Biochemist: What is the target, and where does the antibody sit?

Structural biologist: It is a DUF5133 domain-containing protein from Streptomycetaceae, and the site spans its N-terminal loop and neighboring helices. All structures and outcomes here are computed, not measured.

Biochemist: The target sequence is MLMAHPAVLKDLVEQYEALRSVHAEASTPEARRRMDDIASTLCVTTGTRDIEAALAAARSRVVEARPAPLLPS

The starting Fv, numbered sequentially along each chain, is VH: EVQLVESGGGLVQPGGSLRLSCAASGFTFSDYWMTWVRQAPGKGLEWIGYIQARVGLTYYASWAKSRSTISRDTSKNTVYLQMGSLRAEDMAVYYCARASEKYGFGMDAWGQGTTVTVSS VL: AIRMTQSPSSFSASTGDRVTITCQASESSSDELSWYQQKPGKAPKLLIYYVSNLESGVPSRFSGSGSGTDFTLTISSLQPEDFATYYCAQLGSDDSVEWVFGGGTKVEIK

This is the structural model for those sequences.
Amino acid sequence: MLMAHPAVLKDLVEQYEALRSVHAEASTPEARRRMDDIASTLCVTTGTRDIEAALAAARSRVVEARPAPLLPS
Amino acid sequence: EVQLVESGGGLVQPGGSLRLSCAASGFTFSDYWMTWVRQAPGKGLEWIGYIQARVGLTYYASWAKSRSTISRDTSKNTVYLQMGSLRAEDMAVYYCARASEKYGFGMDAWGQGTTVTVSS
Amino acid sequence: AIRMTQSPSSFSASTGDRVTITCQASESSSDELSWYQQKPGKAPKLLIYYVSNLESGVPSRFSGSGSGTDFTLTISSLQPEDFATYYCAQLGSDDSVEWVFGGGTKVEIK
């Protein structure tokens, strides 16, 4: 499966999480549109059908990419 | 039919700036990364940066970051490159290209390029 | 930052020859490595992505291989239309998310 670069996925997830927090406090059309755009982009870049699956795939990809000098396999 | 058309090249003065446009058609613009690559006369290809068209997330080559801005207008399916503090080494053909995860971020469609000449 | 060393810088070959072009990265990075063909006065054309996948419409005489720091483009039987300059490019695995091109290989047909 081809997914976006881990750094790109990390940036998208962080932007989504930040907007989710703002939207919960002060719902605005601009914040909702931006959240929807990031969610759509996350789904495309992870090859998933919904935002929860996209976030799970993106977080897993970011964790796997962290340096681990003694990682077995 | 996928098409990318660059414009905005021409003669600029040292210390000046450029603003290039790339009009895209024939594909879902928002799903792609739009890329700028340049090539000085007789030289190789040099990546400048790219932008994710839907969300506007940008990444730049280290040498370009301090003086370059890539932006887009989704209503016009157009990506832009603005670069300041121009010097002789900025004389090049500037290409726009698209990329996607489908091709490992390979640049699978290119424009014909627009030429920037920096006067002496 | 990753540096890509592409070799040879140029050479001449005959129609039918097997041609091998190499790229070496200064450090191990991602498998997002692509090969491009550029003819004089034209934009580059994607040949191979993700090390070994042929782009649609590219003749099967082109192939890519490699891993780690060493990557190869092979043309199994050189044709007159293969006269061009070839570039590799690799996407860095660090936070800069930067594409780096090799210096290019000019293939001249005798």
């Amino acid at each position: 499966m081809l997914m976006a670069h881990p750094a790109v996925l990390k940036d998208l997830v962080e932007q989504y999480e930040a907007l989710r927090s703002v939207h919960a406090e002060a719902s605005t059309p601009e914040a909702r549109r931006r959240m929807d755009d990031i969610a759509s982009t996350l789904c495309v870049t992870t090859g998933t059908r919904d935002i929860e699956a996209a976030l799970a795939a993106a977080r897993s990809r970011v964790v796997e990419a962290r340096p681990a000098p003694l990682l077995p396999s | 039919e996928v098409q990318l058309v660059e414009s905005g090249g021409g003669l600029v003065q040292p210390g000046g700036s450029l603003r290039l446009s790339c009009a895209a058609s024939g594909f879902t613009f928002s799903d792609y990364w739009m890329t700028w690559v340049r090539q000085a006369p007789g030289k190789g290809l040099e990546w400048i940066g790219y932008i994710q068209a839907r969300v506007g997330l940008t990444y730049y080559a280290s040498w370009a970051k301090s003086r370059s801005t890539i932006s887009r207008d989704t209503s016009k399916n157009t990506v832009y490159l603005q670069m300041g503090s121009l010097r002789a080494e900025d004389m090049a053909v500037y290409y726009c290209a698209r990329a996607s995860e489908k091709y490992g971020f390979g640049m699978d469609a290119w424009g014909q390029g627009t030429t920037v000449t920096v006067s002496s | 930052a990753i540096r890509m060393t592409q070799s040879p810088s140029s050479f001449s070959a005959s129609t039918g020859d097997r041609v091998t072009i190499t790229c070496q990265a200064s450090e191990s990075s991602s498998d997002e490595l692509s090969w491009y063909q550029q003819k004089p006065g034209k934009a580059p054309k994607l040949l191979i992505y993700y090390v070994s996948n042929l782009e649609s419409g590219v003749p099967s005489r082109f192939s890519g291989s490699g891993s780690g720091t060493d990557f190869t483009l092979t043309i199994s039987s050189l044709q007159p239309e293969d006269f061009a300059t070839y570039y590799c490019a690799q996407l860095g695995s660090d936070d800069s998310v930067e594409w780096v091109f090799g210096g290019g290989t000019k293939v001249e047909i005798k």

What happens with VH R54E and K102N plus VL V97F?

Structural biologist: Predicted affinity is much lower. In the parent sequence, VH Arg54 hydrogen-bonds to target Thr41 and lies against Asp37 and Ser40, while VL Val97 contacts target His5 and Val8. Glutamate might repel Asp37, but with no reliable pose, that is conjecture.

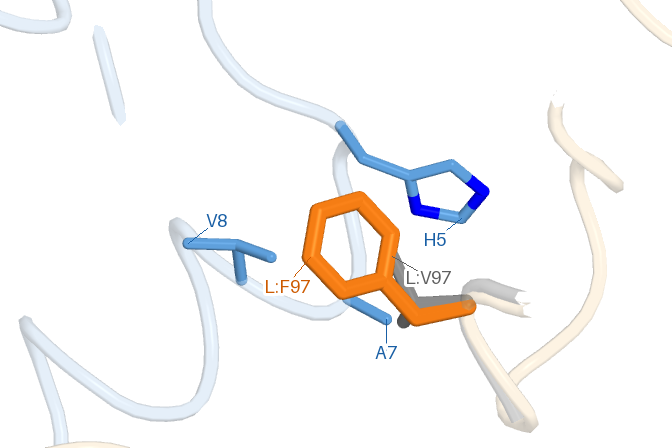
VL V97F overlaid on the parent pose near target His5 and Val8, with old side chains gray, new ones orange and target residues blue. Each close-up shows one of several predicted models, with close polar atoms joined by dashes; the text follows the consensus of the predictions, so the two can differ.

Biochemist: And VH R54K, E101I and G104E?

Structural biologist: This variant also has much lower predicted affinity and no dependable pose. Lysine keeps the charge of VH Arg54 but lacks its flat guanidinium. VH Glu101 originally contacts target Ala4 and Thr45, and Gly104 grazes target Leu2. The effects cannot be separated.

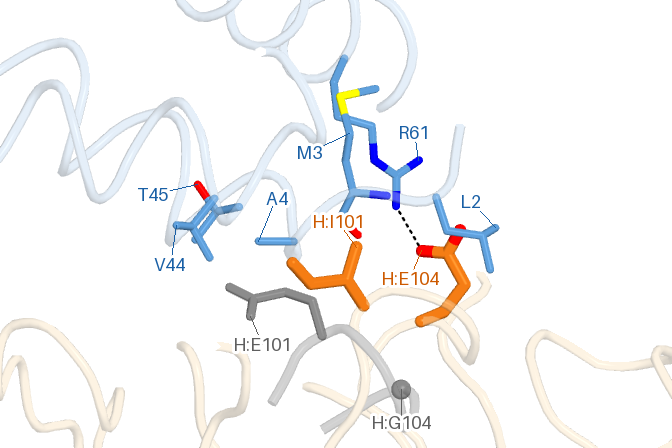
VH E101I and G104E near target Leu2, Ala4 and Thr45.

Biochemist: What about VH Y59M with VL G92N and V97Y?

Structural biologist: Predicted affinity is far lower, and placement is uncertain. VH Tyr59 covers target Val8 and hydrogen-bonds to Asp11, a bond methionine cannot replace. The VL substitutions may also disturb target His5, which bonds to the VL Gly92 backbone.

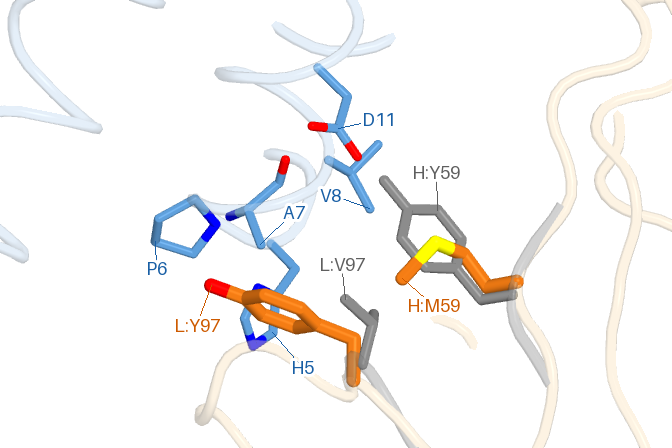
VL V97Y and VH Y59M overlaid on the parent pose near target His5, Val8 and Asp11.

Biochemist: How do VH R54K, G56H and L57F fare?

Structural biologist: They give much lower predicted affinity, with no trustworthy pose. VH Gly56 skims target Arg34, and Leu57 rests on target Asp11 and Leu12, so rings could crowd this part of CDR-H2.

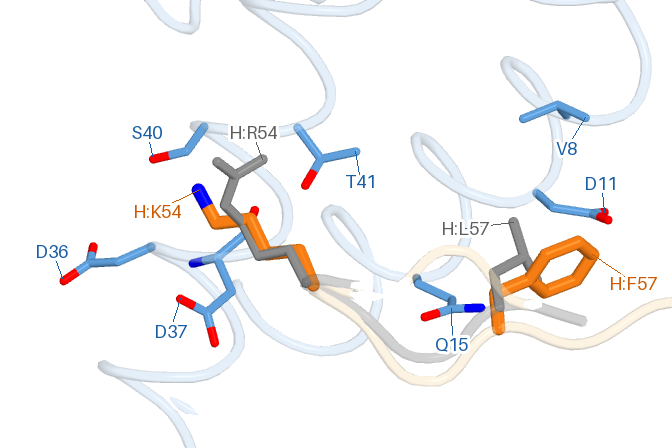
VH L57F and R54K overlaid on the parent pose near target Asp11, Asp37 and Thr41.

Biochemist: And VH L57N, Y59N and E101L?

Structural biologist: Again predicted affinity is far lower and the pose unresolved. Small, polar asparagines may give up the packing against target Val8 and Leu12, though VH Leu101 could contribute too.

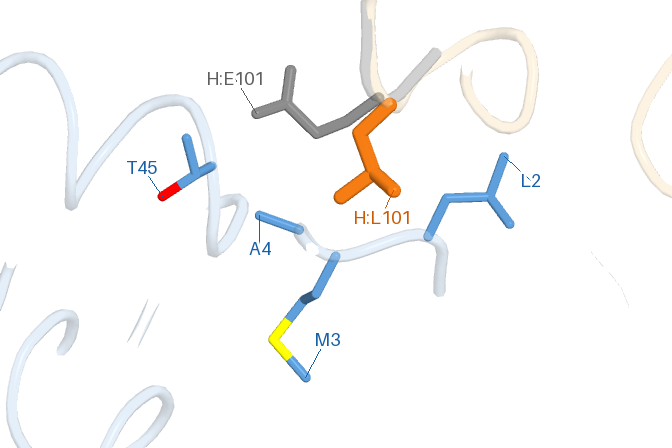
VH E101L overlaid on the parent pose near target Ala4 and Thr45.

Biochemist: What about VH E101D with VL E32D and D95G?

Structural biologist: Predicted affinity is much lower, without a credible pose. Aspartate shortens the reach of VH Glu101 toward target Ala4 and Thr45. VL Glu32 and Asp95 only brush target Met3 and Ala7, so the cause is unclear.

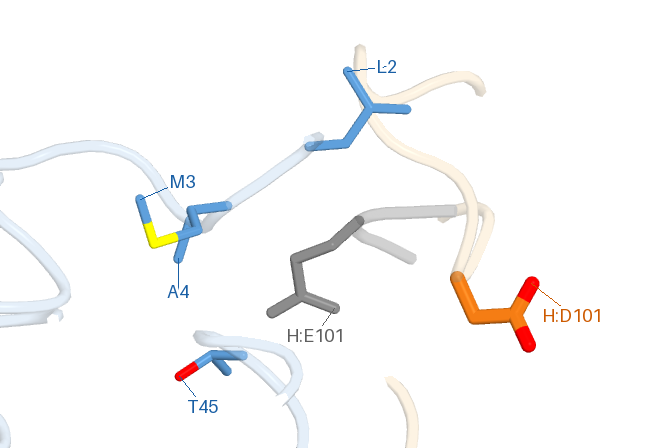
VH E101D overlaid on the parent pose near target Ala4 and Thr45.

Biochemist: And VH V55I, K102G and Y103I?

Structural biologist: Predicted affinity is higher, making this the parent sequence. VH Ile55 keeps valine's backbone bond to target Arg34 and packing on Asp37 and Ile38, and its extra carbon extends the contact to Thr41. VH Gly102 and Ile103 make only glancing contacts. VH Asp31 and Glu101 now meet target Val44, while Glu101 leaves Ala4 and Thr45 and VH Phe105 leaves Ala4. No substitution can take sole credit.

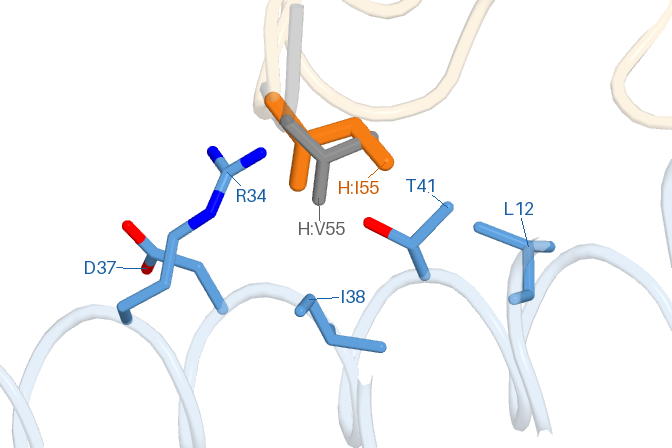
VH V55I near target Arg34, Asp37, Ile38 and Thr41.

Biochemist: What of VH D31S with VL Y50G and V97F?

Structural biologist: The variant has far lower predicted affinity and no reliable placement. Glycine removes the VL Tyr50 ring, which lies on target Leu2 and bonds to the Met3 backbone. The VH Asp31 contact with target Val44 and the VL Val97 contact with His5 may suffer too.

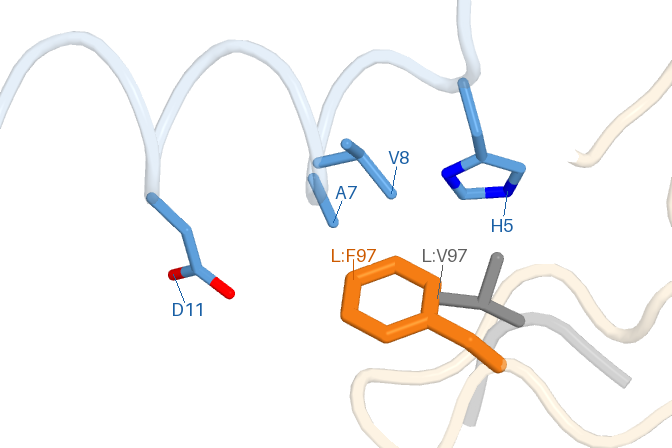
VL V97F near target His5 and Val8.

Biochemist: And VL E32Y alone?

Structural biologist: It gives higher predicted affinity and is carried forward. Glutamate only skims target Ala4 and His5. Tyrosine packs against His5 and Pro6 and hydrogen-bonds to Arg61 and the backbone of Met3 and Ala4. A ring with a polar tip seems to suit this spot, although VH Glu101 loses target Val44.

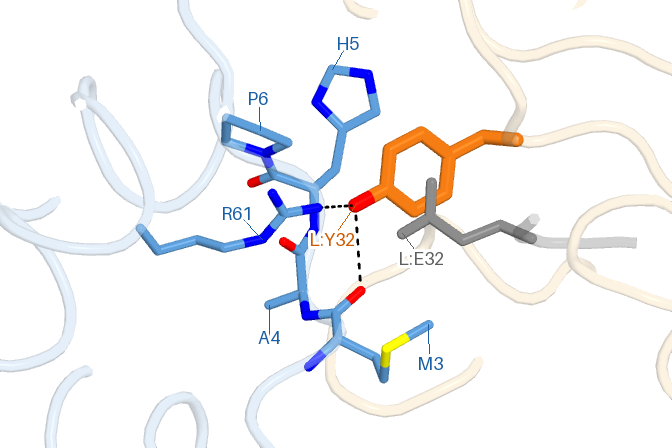
VL E32Y near target Met3, Ala4, His5, Pro6 and Arg61.

Biochemist: What does VH E101I do by itself?

Structural biologist: Predicted affinity is higher, and the parent sequence takes it on. Glutamate has no persistent contact here, whereas isoleucine meets target Val44, plausibly a good nonpolar match. VH Gly102 also gains a backbone-to-backbone bond with target His5. The earlier variant containing E101I evidently says little about it alone.

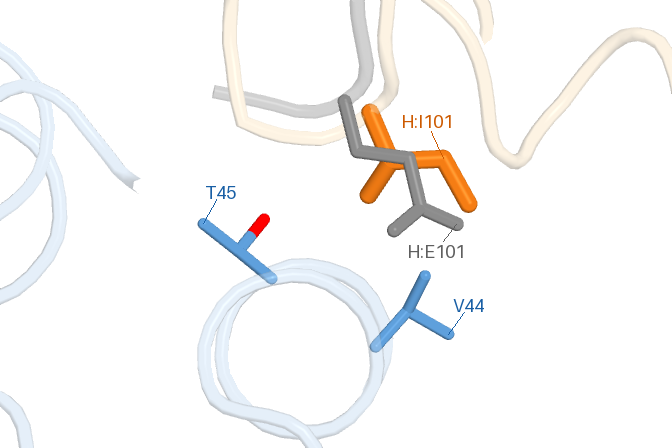
VH E101I near target Val44 and Thr45.

Biochemist: And VH G102K?

Structural biologist: Restoring lysine makes predicted affinity much lower. The backbone bond to target His5 disappears, and lysine merely grazes Leu2. VH Leu57 loses target Asp11 and Phe105 loses Met3, despite new contacts with Thr45 and Val8. This loop conformation may depend on glycine's flexibility.

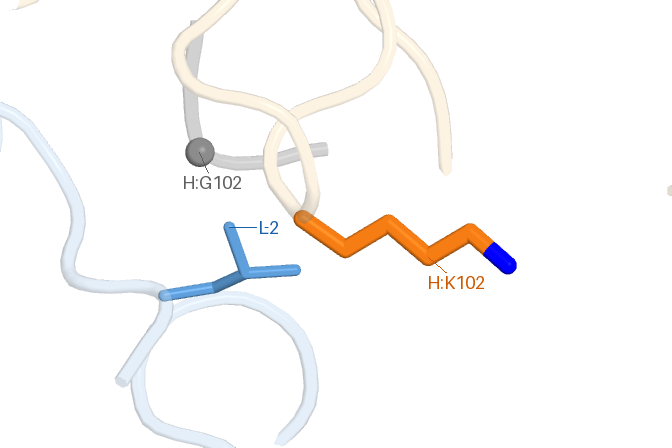
VH G102K near target Leu2, with the parent overlaid on the new pose.

Biochemist: What about VL S96T?

Structural biologist: Predicted affinity is essentially unchanged, so the parent sequence stays. Neither serine nor threonine contacts the target consistently.

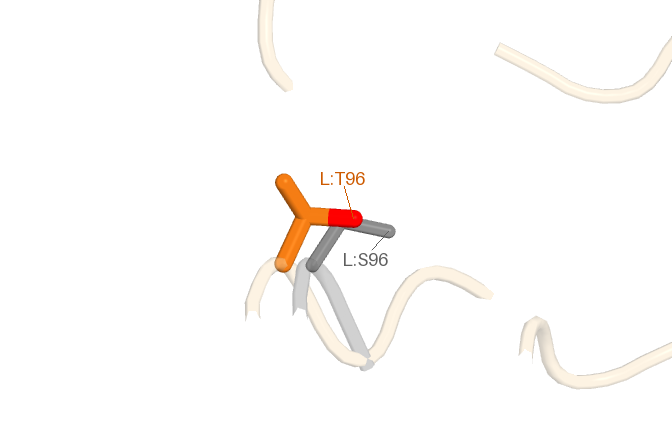
VL S96T, with no target residue close enough to draw.

Biochemist: And VL Y50D?

Structural biologist: Predicted affinity is far lower. Tyrosine has no stable target contact in this parent, and aspartate gains one with Leu2. Yet VH Gly102 loses its bond to target His5, and VH Phe105 loses Met3. The ring may support CDR-H3 indirectly.

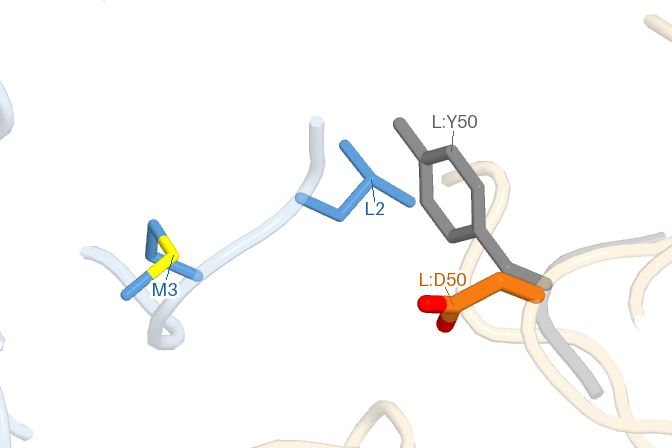
VL Y50D near target Leu2 and Met3.

Biochemist: How does VL W99P fare?

Structural biologist: It too gives much lower predicted affinity. Neither residue steadily touches the target, but VH Ile101 moves from target Val44 to Ala4 and Thr45, VH Phe105 trades Met3 for Val8, and the Gly102 bond to His5 goes. Removing the bulky ring probably reshapes CDR-H3.

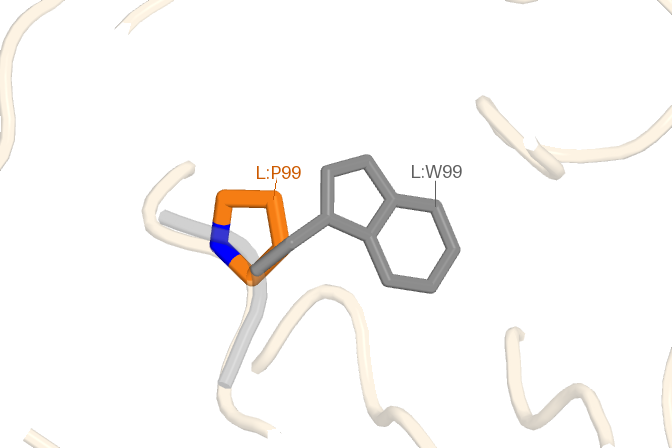
VL W99P, with no target residue close enough to draw.

Biochemist: And VH G102K with VL S96T and W99P together?

Structural biologist: Predicted affinity is higher, and all three are kept. Giving up glycine's bond to target His5, VH Lys102 now packs against Val44 and hydrogen-bonds to its backbone. VH Ile101 shifts to target Ala4 and Thr45, and VH Phe105 gains His5. VL Thr96 only brushes the target, and Pro99 has no lasting contact. Since none helps alone, they appear interdependent: proline may permit a loop arrangement that lysine can anchor.

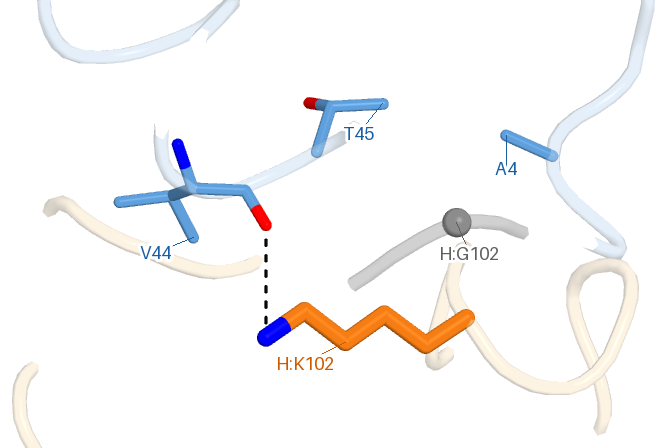
VH G102K near target Ala4, Val44 and Thr45.

Biochemist: Which design is best overall?

Structural biologist: That last variant, with much higher predicted affinity than the start and a confidently modelled interface. It carries VH V55I, E101I and Y103I and VL E32Y, S96T and W99P, with VH Lys102 restored: VH: EVQLVESGGGLVQPGGSLRLSCAASGFTFSDYWMTWVRQAPGKGLEWIGYIQARIGLTYYASWAKSRSTISRDTSKNTVYLQMGSLRAEDMAVYYCARASIKIGFGMDAWGQGTTVTVSS VL: AIRMTQSPSSFSASTGDRVTITCQASESSSDYLSWYQQKPGKAPKLLIYYVSNLESGVPSRFSGSGSGTDFTLTISSLQPEDFATYYCAQLGSDDTVEPVFGGGTKVEIK

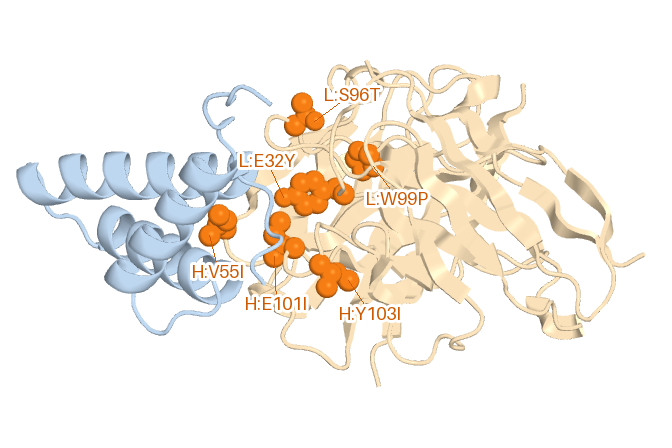
The final complex, target pale blue and binder pale orange, with side chains differing from the start as orange spheres.

Biochemist: So what does this target want?

Structural biologist: The predictions favor tyrosine at VL 32, against target His5 and Arg61, and a branched hydrophobic residue at VH 101, near target Ala4, Val44 and Thr45. The best design also uses VH Ile55 on target Ile38, VH Arg54 bonding to Thr41, VH Tyr59 bonding to Asp11, and VH Trp33 and Phe105 on Val8, though none is tested alone.

They disfavor aspartate in place of VL Tyr50, and introducing VH Lys102 or VL Pro99 separately. Replacing VH Arg54, Leu57 or Tyr59, or enlarging VL Val97, also looks risky, but that evidence comes only from combined substitutions.